The target is a Dabb family protein from Dyadobacter, possibly a single domain of it.

Target sequence: MFVHNVFFWLKDKENEESRKALHAGLETLKGIESIVSVYIGTPASTRRPVIDASYDFAEIMIFDDEAGHDVYQIHPLHTKFVEDCAHLWEKVVIYDVEA

Starting nanobody, numbered sequentially along the chain: QVQLVESGGGLVQAGGSLRLSCAASGRTSNLPIMGWFRQAPGKEREIVGAINLGRGITYYADSVRGRVTISRDYAQNTVYLQMNSLKPEDTAVYYCAALEETYNPRTGKLKEKLYWGQGTQVTVSS

The predicted pose of the binder on its target:
């Protein structure tokens, strides 16, 4: 099992149009056939010193294996998402997990 | 900056085999993944399979699993799609794709670009 965890920091987190655009772009990725499960969300309300709640959006994607993730990376929907939306964020952090 | 040229398409009878080639040229040092896609008339382009050029790990779509094999030239500039037991529904234009990634360690910026070949027609007669 391969878990692809992506965290986005928006350039302008108070801009509702930017938030809507990023969310809509992330939803288009659900059409990629190698994805087993996908979760798109925002920071939960929990606040403890160990919790990093500074990101604006999270995308958590589950694949059967690394090959499924490679398909996701080369998929035209993913490339279009990057083309349309990369200008919206200032920072992206990725944690890829193998289980 | 990267050019992809497919070859090997043609007309084949159902049950037959065909081997497609994709030759990559230009700036090929930053191509972690290459893949094969196809598009039948009136349908959307769909993945056939992909190969990780680092580890050689391959992926195949369910519709072709067990009938196709992706391999690469030892020099790593050419990727092949071996198709066996071909069916009329395999008729499509087949496209090679390559993902280019560049990463600037000073700024932390990642850029990705997808390159496409012109396509090669595969026609499977019944």
């Amino acid at each position: 099992m391969f878990v692809h965890n992506v965290f986005f920091w928006l350039k302008d987190k108070e801009n509702e149009e930017s938030r809507k655009a990023l969310h809509a772009g992330l939803e288009t990725l659900k059409g990629i056939e190698s994805i087993v499960s996908v979760y798109i969300g925002t920071p939960a309300s929990t606040r403890r010193p160990v919790i990093d709640a500074s990101y604006d959006f999270a995308e958590i994607m589950i694949f059967d294996d690394e090959a499924g993730h490679d398909v996701y990376q080369i998929h035209p929907l993913h490339t279009k998402f990057v083309e349309d939306c990369a200008h919206l964020w200032e920072k992206v952090v990725i944690y890829d997990v193998e289980a | 900056q990267v050019q992809l040229v497919e070859s090997g398409g043609g007309l084949v009878q159902a049950g037959g085999s065909l081997r497609l080639s994709c030759a990559a040229s230009g700036r090929t040092s930053n191509l972690p993944i290459m893949g094969w896609f196809r598009q039948a008339p009136g349908k959307e382009r769909e993945i056939v399979g992909a190969i990780n050029l680092g580890r050689g790990i391959t992926y195949y779509a369910d519709s072709v699993r067990g009938r196709v094999t992706i391999s690469r030239d030892y020099a790593q500039n050419t990727v092949y799609l071996q198709m066996n037991s071909l069916k009329p529904e395999d008729t499509a234009v087949y496209y090679c794709a390559a993902l280019e990634e560049t990463y600037n360690p000073r700024t932390g910026k990642l850029k990705e670009k997808l390159y496409w070949g012109q396509g090669t027609q595969v026609t499977v007669s019944s």

All structures and binding outcomes described here were computed, and none was measured.

The first mutant combined p.Asn52Tyr in the nanobody's CDR2 with p.Leu99Thr in CDR3. The starting design had no reliable placement on the target, so neither original residue had known partners. Predicted binding was reduced. The mutant's position was also uncertain, leaving it unclear whether the added aromatic bulk or the loss of hydrophobic surface mattered more.

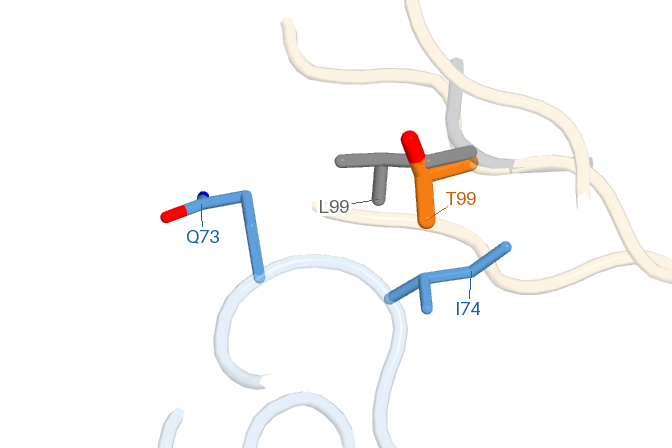
The p.Leu99Thr substitution near target Gln73 and Ile74, with the old side chain gray, the new one orange and target residues blue. Throughout, dashed lines are the polar contacts of just the one model drawn; some don't hold up in repeat predictions, and the text doesn't count them.

Starting again from the original sequence, p.Ile33Asn in CDR1 was paired with p.Ala50Phe in CDR2, replacing two aliphatic residues whose contacts were unknown. The modelled interface deteriorated, and no dependable binding mode emerged. Making position 33 polar or crowding position 50 with a ring could each have been the cause.

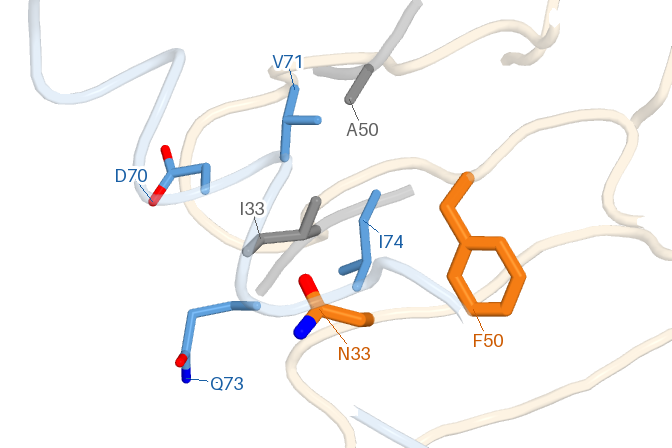
The p.Ile33Asn and p.Ala50Phe substitutions, with target Asp70, Val71, Gln73 and Ile74.

The single substitution p.Ala98Pro changed a residue at the base of CDR3 that had no established target contact. It reduced predicted binding, and the complex remained poorly defined. Proline restricts the backbone and lacks an amide hydrogen, so it may have disturbed the strand that leads into the loop.

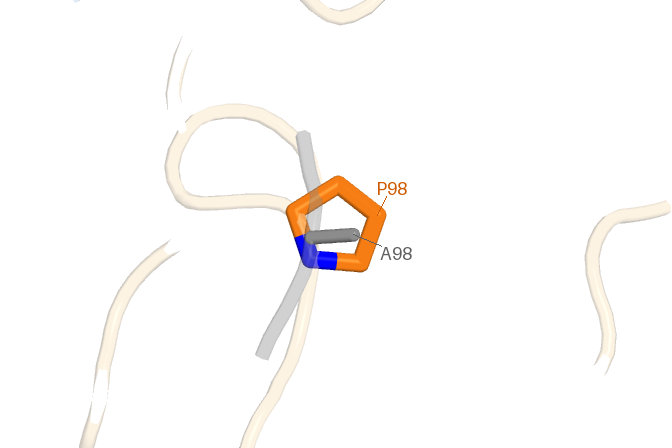
The p.Ala98Pro substitution, with the old binder superimposed on the new pose and no target residue close enough to draw.

Two CDR1 positions without assigned partners changed together in p.Ile33Val and p.Gly35Ser. Predicted binding was essentially unchanged, so the starting sequence remained the best design so far. The nanobody still lacked a trustworthy orientation. Both substitutions were modest, with valine keeping a branched hydrophobic group and serine adding little volume, which may explain the lack of effect.

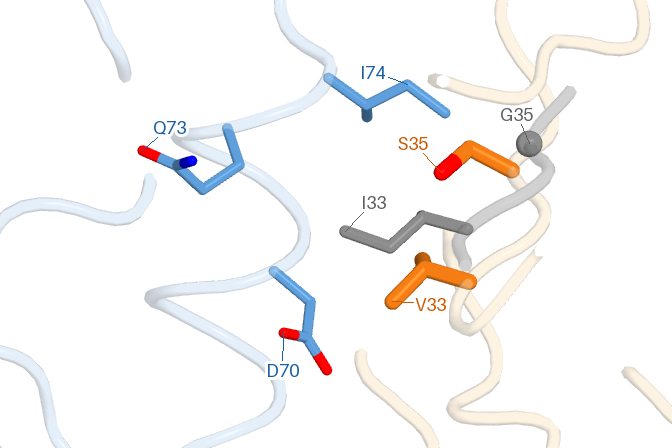
The p.Ile33Val and p.Gly35Ser substitutions, with target Asp70, Gln73 and Ile74.

Next came p.Gly35Arg with p.Asn52His, again at positions with no known contacts. This time the modelled interface deteriorated. No credible arrangement was available to explain why, although a long, charged arginine needs far more room than glycine, and histidine presents its hydrogen-bonding atoms differently from asparagine.

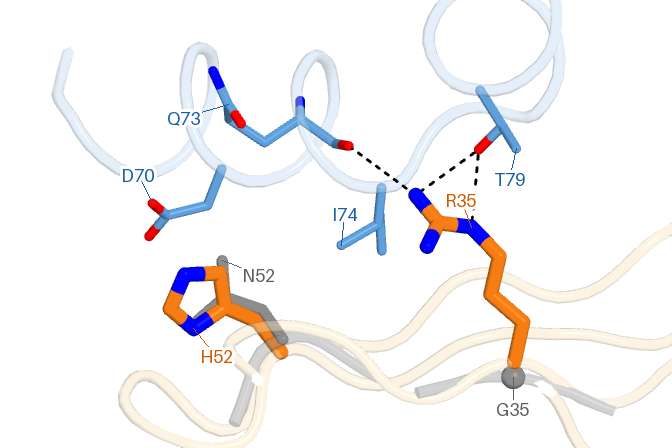
The p.Gly35Arg and p.Asn52His substitutions near target Asp70, Gln73, Ile74 and Thr79, with the old binder superimposed on the new pose.

Another mutant joined p.Gly35Trp to p.Leu114His in CDR3, where the leucine's partners were likewise undetermined. The result was reduced predicted binding, with the placement still unresolved. Tryptophan may have been too large for a site that had held no side chain, but the more polar residue at position 114 could also have contributed.

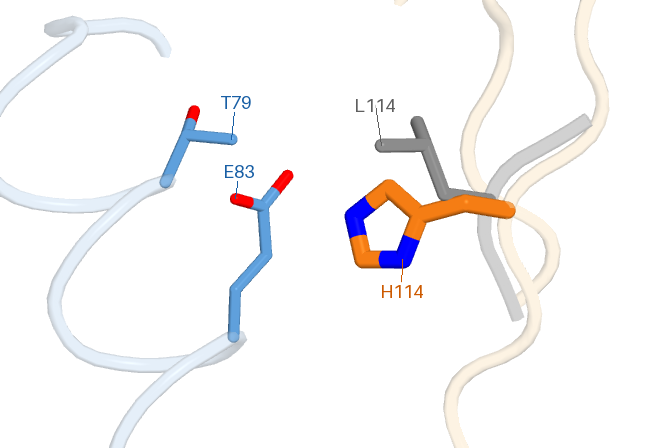
The p.Leu114His substitution, with target Thr79 and Glu83.

On its own, p.Ala50Arg replaced a small CDR2 residue of unknown contacts with a long, positively charged one. The modelled interface deteriorated, and no contacts could be assigned with confidence. Since the mutant carrying phenylalanine here had also fared worse, position 50 may have had little room for a large side chain.

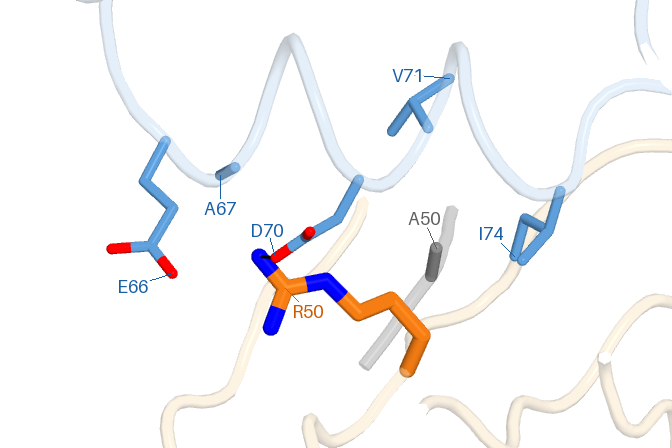
The p.Ala50Arg substitution, with target Glu66, Ala67, Asp70, Val71 and Ile74.

Histidine was introduced into both CDR1 and CDR2 through p.Ile33His and p.Arg55His, neither old residue having a defined partner. Predicted binding was reduced and the docking stayed uncertain. The pair gave up an aliphatic side chain and a dependable positive charge, and the effects of those losses could not be separated.

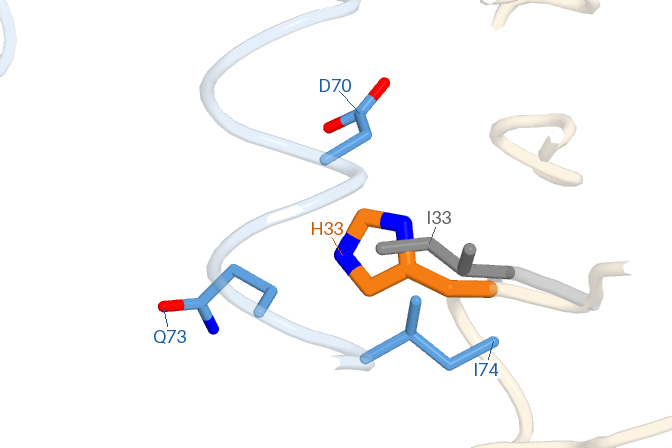
The p.Ile33His substitution, with target Asp70, Gln73 and Ile74.

With p.Ile57Leu, a CDR2 isoleucine that had no established contact became its isomer. Predicted binding stayed about the same, and the starting design was retained. Leu57 did rest against target Glu66 in the model, but that brought no evident advantage, perhaps because the two side chains are so alike in size and hydrophobicity.

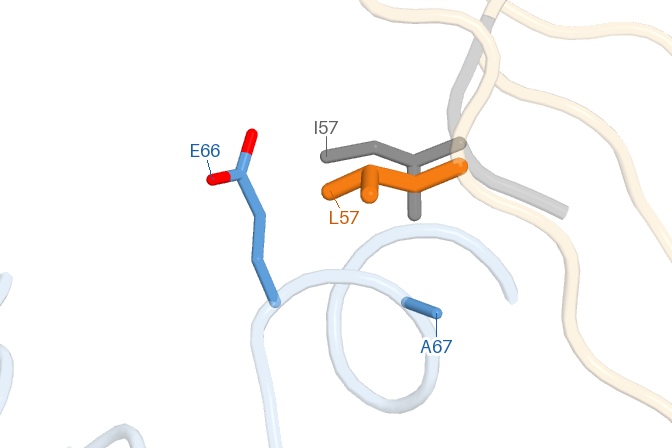
The p.Ile57Leu substitution, with target Glu66 and Ala67.

In CDR3, p.Glu101Gln removed a negative charge while p.Leu110Glu added one farther along, both at positions with no known partners. The modelled interface improved greatly, and this mutant became the best design so far. The nanobody now had a defined position against the target's helical surface around Asp70, Gln73 and Ile74. Yet its Gln101 only grazed target Gln73, and its Glu110 made no consistent target contact, so direct contacts did not explain the gain. Moving the charge may have favored a different loop conformation, but neither substitution could be credited alone.

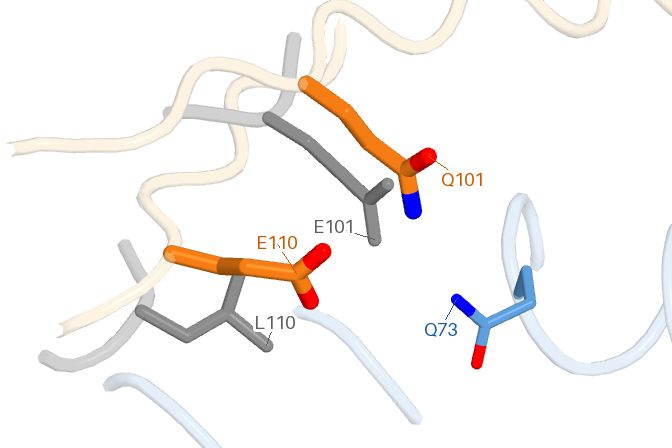
The p.Glu101Gln and p.Leu110Glu substitutions, with target Gln73.

On this new background, p.Gly35Phe was combined with p.Asn52Ala. Gly35 had lain just within reach of target Ile74, and Asn52 had formed a hydrogen bond to target Asp70. Predicted binding was sharply reduced, and the defined binding mode disappeared. Alanine could not supply that hydrogen bond, while phenylalanine probably crowded the space where Ile74 approached the nanobody.

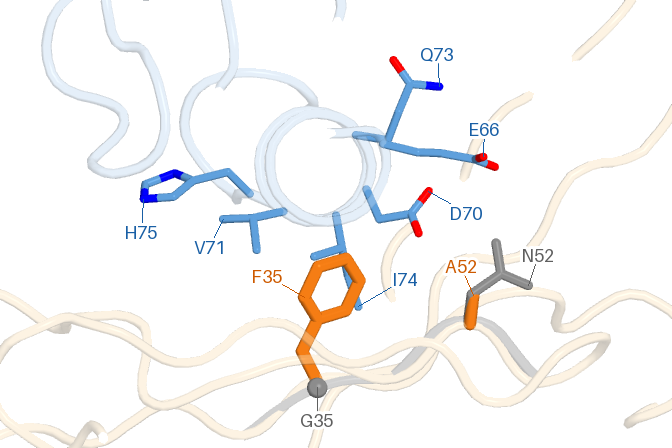
The p.Asn52Ala and p.Gly35Phe mutant superimposed on the earlier design's pose, with target residues including Asp70, Val71, Gln73 and Ile74.

The substitutions p.Ile33Pro and p.Ile57Thr replaced two isoleucines, the first nestled against target Asp70, Gln73 and Ile74 and the second against target Ala67. The modelled interface deteriorated. Pro33 kept the contacts with Asp70 and Ile74 but not Gln73, and Thr57 only brushed Ala67. Elsewhere, binder Ala97 lost its contact with target Ile74, and binder Leu114 lost one with target Pro76. These more distant losses suggested that the nanobody had shifted and fitted less snugly.

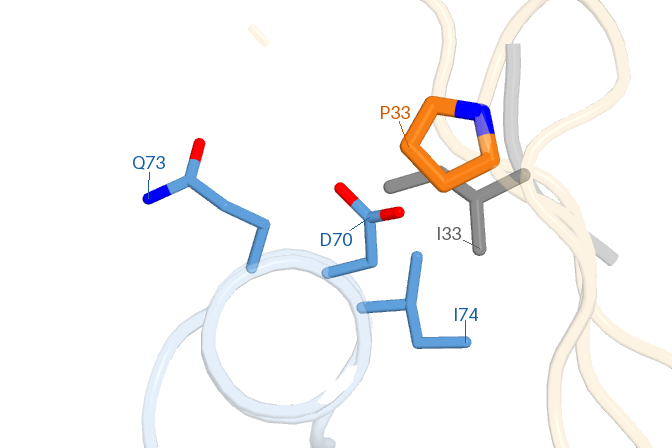
The p.Ile33Pro substitution, with target Asp70, Gln73 and Ile74.

Position 33 changed again in p.Ile33Arg, accompanied by p.Glu112His in CDR3. The isoleucine had covered target Asp70, Gln73 and Ile74, whereas the glutamate had made only slight contact with target Gln73 and His78. A large reduction in predicted binding followed. His112 kept the same slight contacts, and Arg33 formed a salt bridge with Asp70 while still lying against Gln73. However, neither Arg33 nor binder Ala97 now packed against Ile74. The new charge pair apparently could not make up for poorer burial of this hydrophobic target residue.

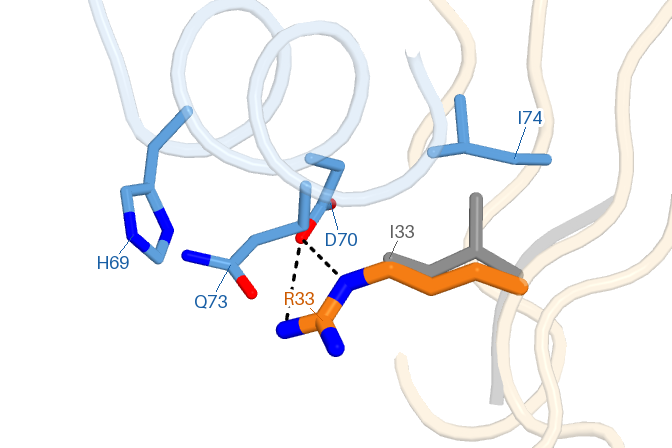
The p.Ile33Arg substitution, with target His69, Asp70, Gln73 and Ile74.

The pair p.Gly35Arg and p.Asn52Tyr revisited the glycine beside target Ile74 and the asparagine that hydrogen-bonded to target Asp70. The modelled interface deteriorated severely, and the nanobody could no longer be placed reliably. Arginine probably lacked room next to Ile74, and tyrosine would have held its polar group much farther out than asparagine. Every mutant with a large residue at 35 or a replacement at 52 had fared worse, though neither position was changed alone.

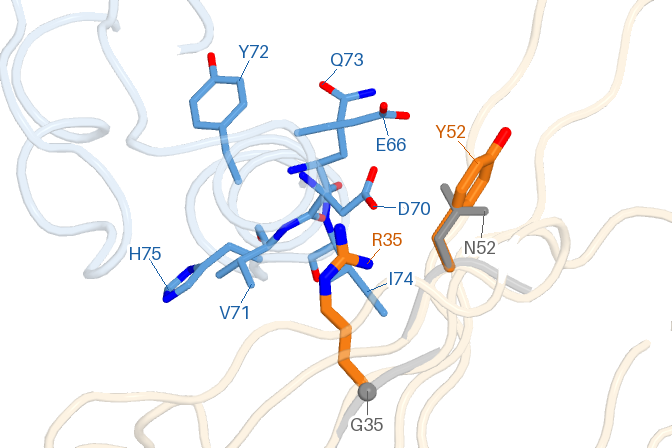
The p.Gly35Arg and p.Asn52Tyr mutant superimposed on the earlier design's pose, with target residues including Asp70, Val71, Gln73 and Ile74.

Within CDR3, p.Leu99Tyr was tried together with p.Glu112His. Leu99 had sat against target Gln73 and Ile74, and Glu112 had lightly touched target Gln73 and His78. Predicted binding showed no real change, and the substitutions were not kept. Tyr99 preserved both of leucine's contacts, suggesting that an aromatic ring could provide similar cover, while His112 grazed only His78. The tolerance of His112 here also pointed to Arg33 as the likelier cause of the large loss when those two were combined.

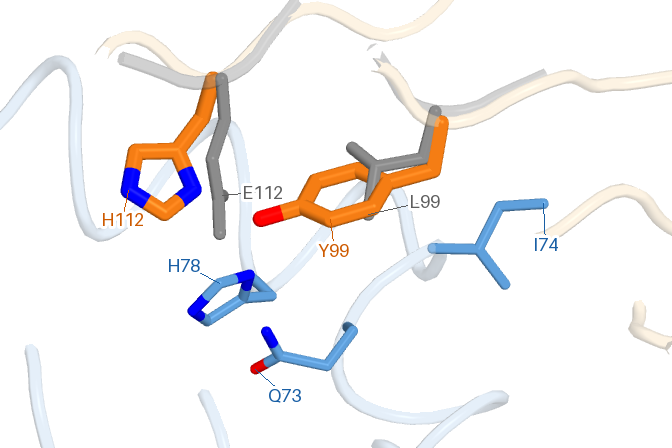
The p.Leu99Tyr and p.Glu112His substitutions, with target Gln73, Ile74 and His78.

A further mutant paired p.Met34Phe in CDR1 with p.Ile57Ser in CDR2. Met34 had made marginal contact with target Ile74, and Ile57 had leaned on target Ala67. The modelled interface improved, making this the best design so far. Phe34 remained marginal to Ile74, Ser57 lightly contacted target Ala67 and Asp70, and binder Arg55 gained a salt bridge with Asp70. Serine may have made room for that pairing, or phenylalanine may have adjusted the support beneath CDR1. Neither was tested alone, and the small threonine at 57 had appeared in a poorer mutant alongside Pro33, so smaller was not demonstrably better.

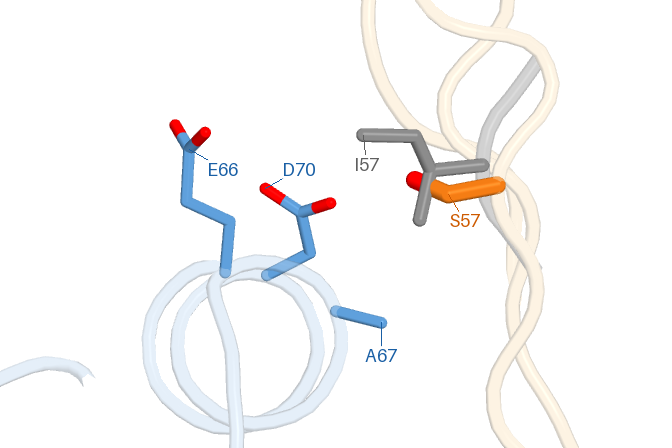
The p.Ile57Ser substitution, with target Glu66, Ala67 and Asp70.

From that design, p.Tyr59Ser and p.Leu114Glu were made together. Tyr59 had spanned Ser34 in a target loop and Ala67, Gly68 and Val71 in a target helix, while Leu114 had pressed against target Ile74. Predicted binding was greatly reduced. Ser59 reached only Ala67. Glu114 still met Ile74 and added packing and a hydrogen bond with target Thr79, and binder Ile33 regained contact with target Gln73. However, binder Phe37 lost its packing against target His75, binder Ile47 its backbone hydrogen bond to target Glu33, and binder Glu112 a hydrogen bond to target Gln73. Removing the broad tyrosine ring and putting a charge beside Ile74 could both have unsettled the wider interface.

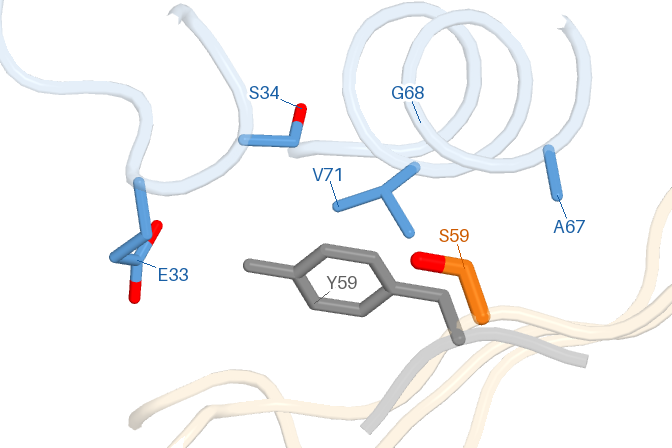
The p.Tyr59Ser substitution, with target Glu33, Ser34, Ala67, Gly68 and Val71.

The single substitution p.Leu114Val shortened the CDR3 side chain that lay against target Ile74. Predicted binding was improved, and the substitution was carried forward. Val114 kept the same partner, so no new contact accounted for the gain. Its compact, branched shape may have fitted better or steadied the local strand while keeping the site nonpolar, unlike the histidine and glutamate in the poorer double mutants.

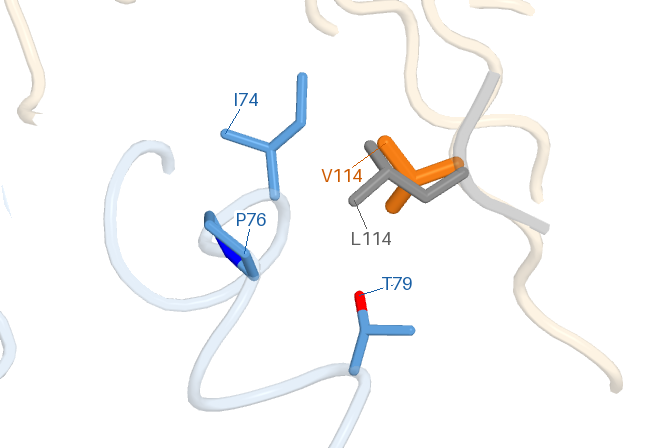
The p.Leu114Val substitution, with target Ile74, Pro76 and Thr79.

This mutant was the best design overall, carrying p.Met34Phe, p.Ile57Ser, p.Glu101Gln, p.Leu110Glu and p.Leu114Val. Its predicted binding was far better than that of the starting nanobody, and its interface was modelled with confidence.

Final sequence: QVQLVESGGGLVQAGGSLRLSCAASGRTSNLPIFGWFRQAPGKEREIVGAINLGRGSTYYADSVRGRVTISRDYAQNTVYLQMNSLKPEDTAVYYCAALEQTYNPRTGKEKEKVYWGQGTQVTVSS

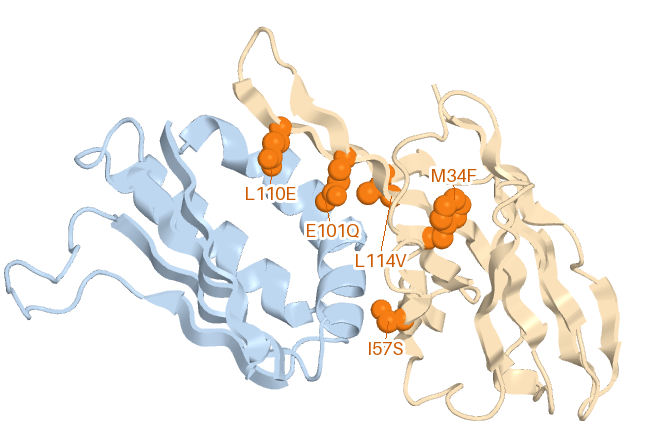
The whole final complex, with the target pale blue, the binder pale orange and the side chains that differ from the start shown as orange spheres.

Taken together, the predictions favored a binder that surrounded target Ile74 with hydrophobic side chains, supplied here by Ile33, Phe37, Ala97, Leu99 and Val114. Tyrosine appeared acceptable at binder position 99, and valine was preferred to leucine at 114. Framework residues extended the patch, with Phe37 against target His75 and Pro76, Trp116 against Pro76, and Ile47 against target Val71 and Glu33, the latter also through a backbone hydrogen bond. The broad ring of binder Tyr59 covered target Ser34, Ala67, Gly68 and Val71.

Beside this packing, the favored design offered a hydrogen bond from Asn52 to target Asp70, salt bridges from Arg55 to target Glu66 and Asp70, and a hydrogen bond from Glu112 to target Gln73, although Glu112 had seemed replaceable in an earlier design. The binder's Gln101 with Glu110, and Phe34 with Ser57, were favored as pairs despite making little direct contact.

The predictions argued against a large charged residue at binder position 50 and proline at 98. Less certainly, because the evidence came from double mutants, they disfavored bulk at 35, replacing Asn52, shrinking Tyr59, proline at 33, and polar or charged residues at 33, 99 or 114. Above all, they favored keeping the nonpolar cover around target Ile74, even over gaining a new salt bridge.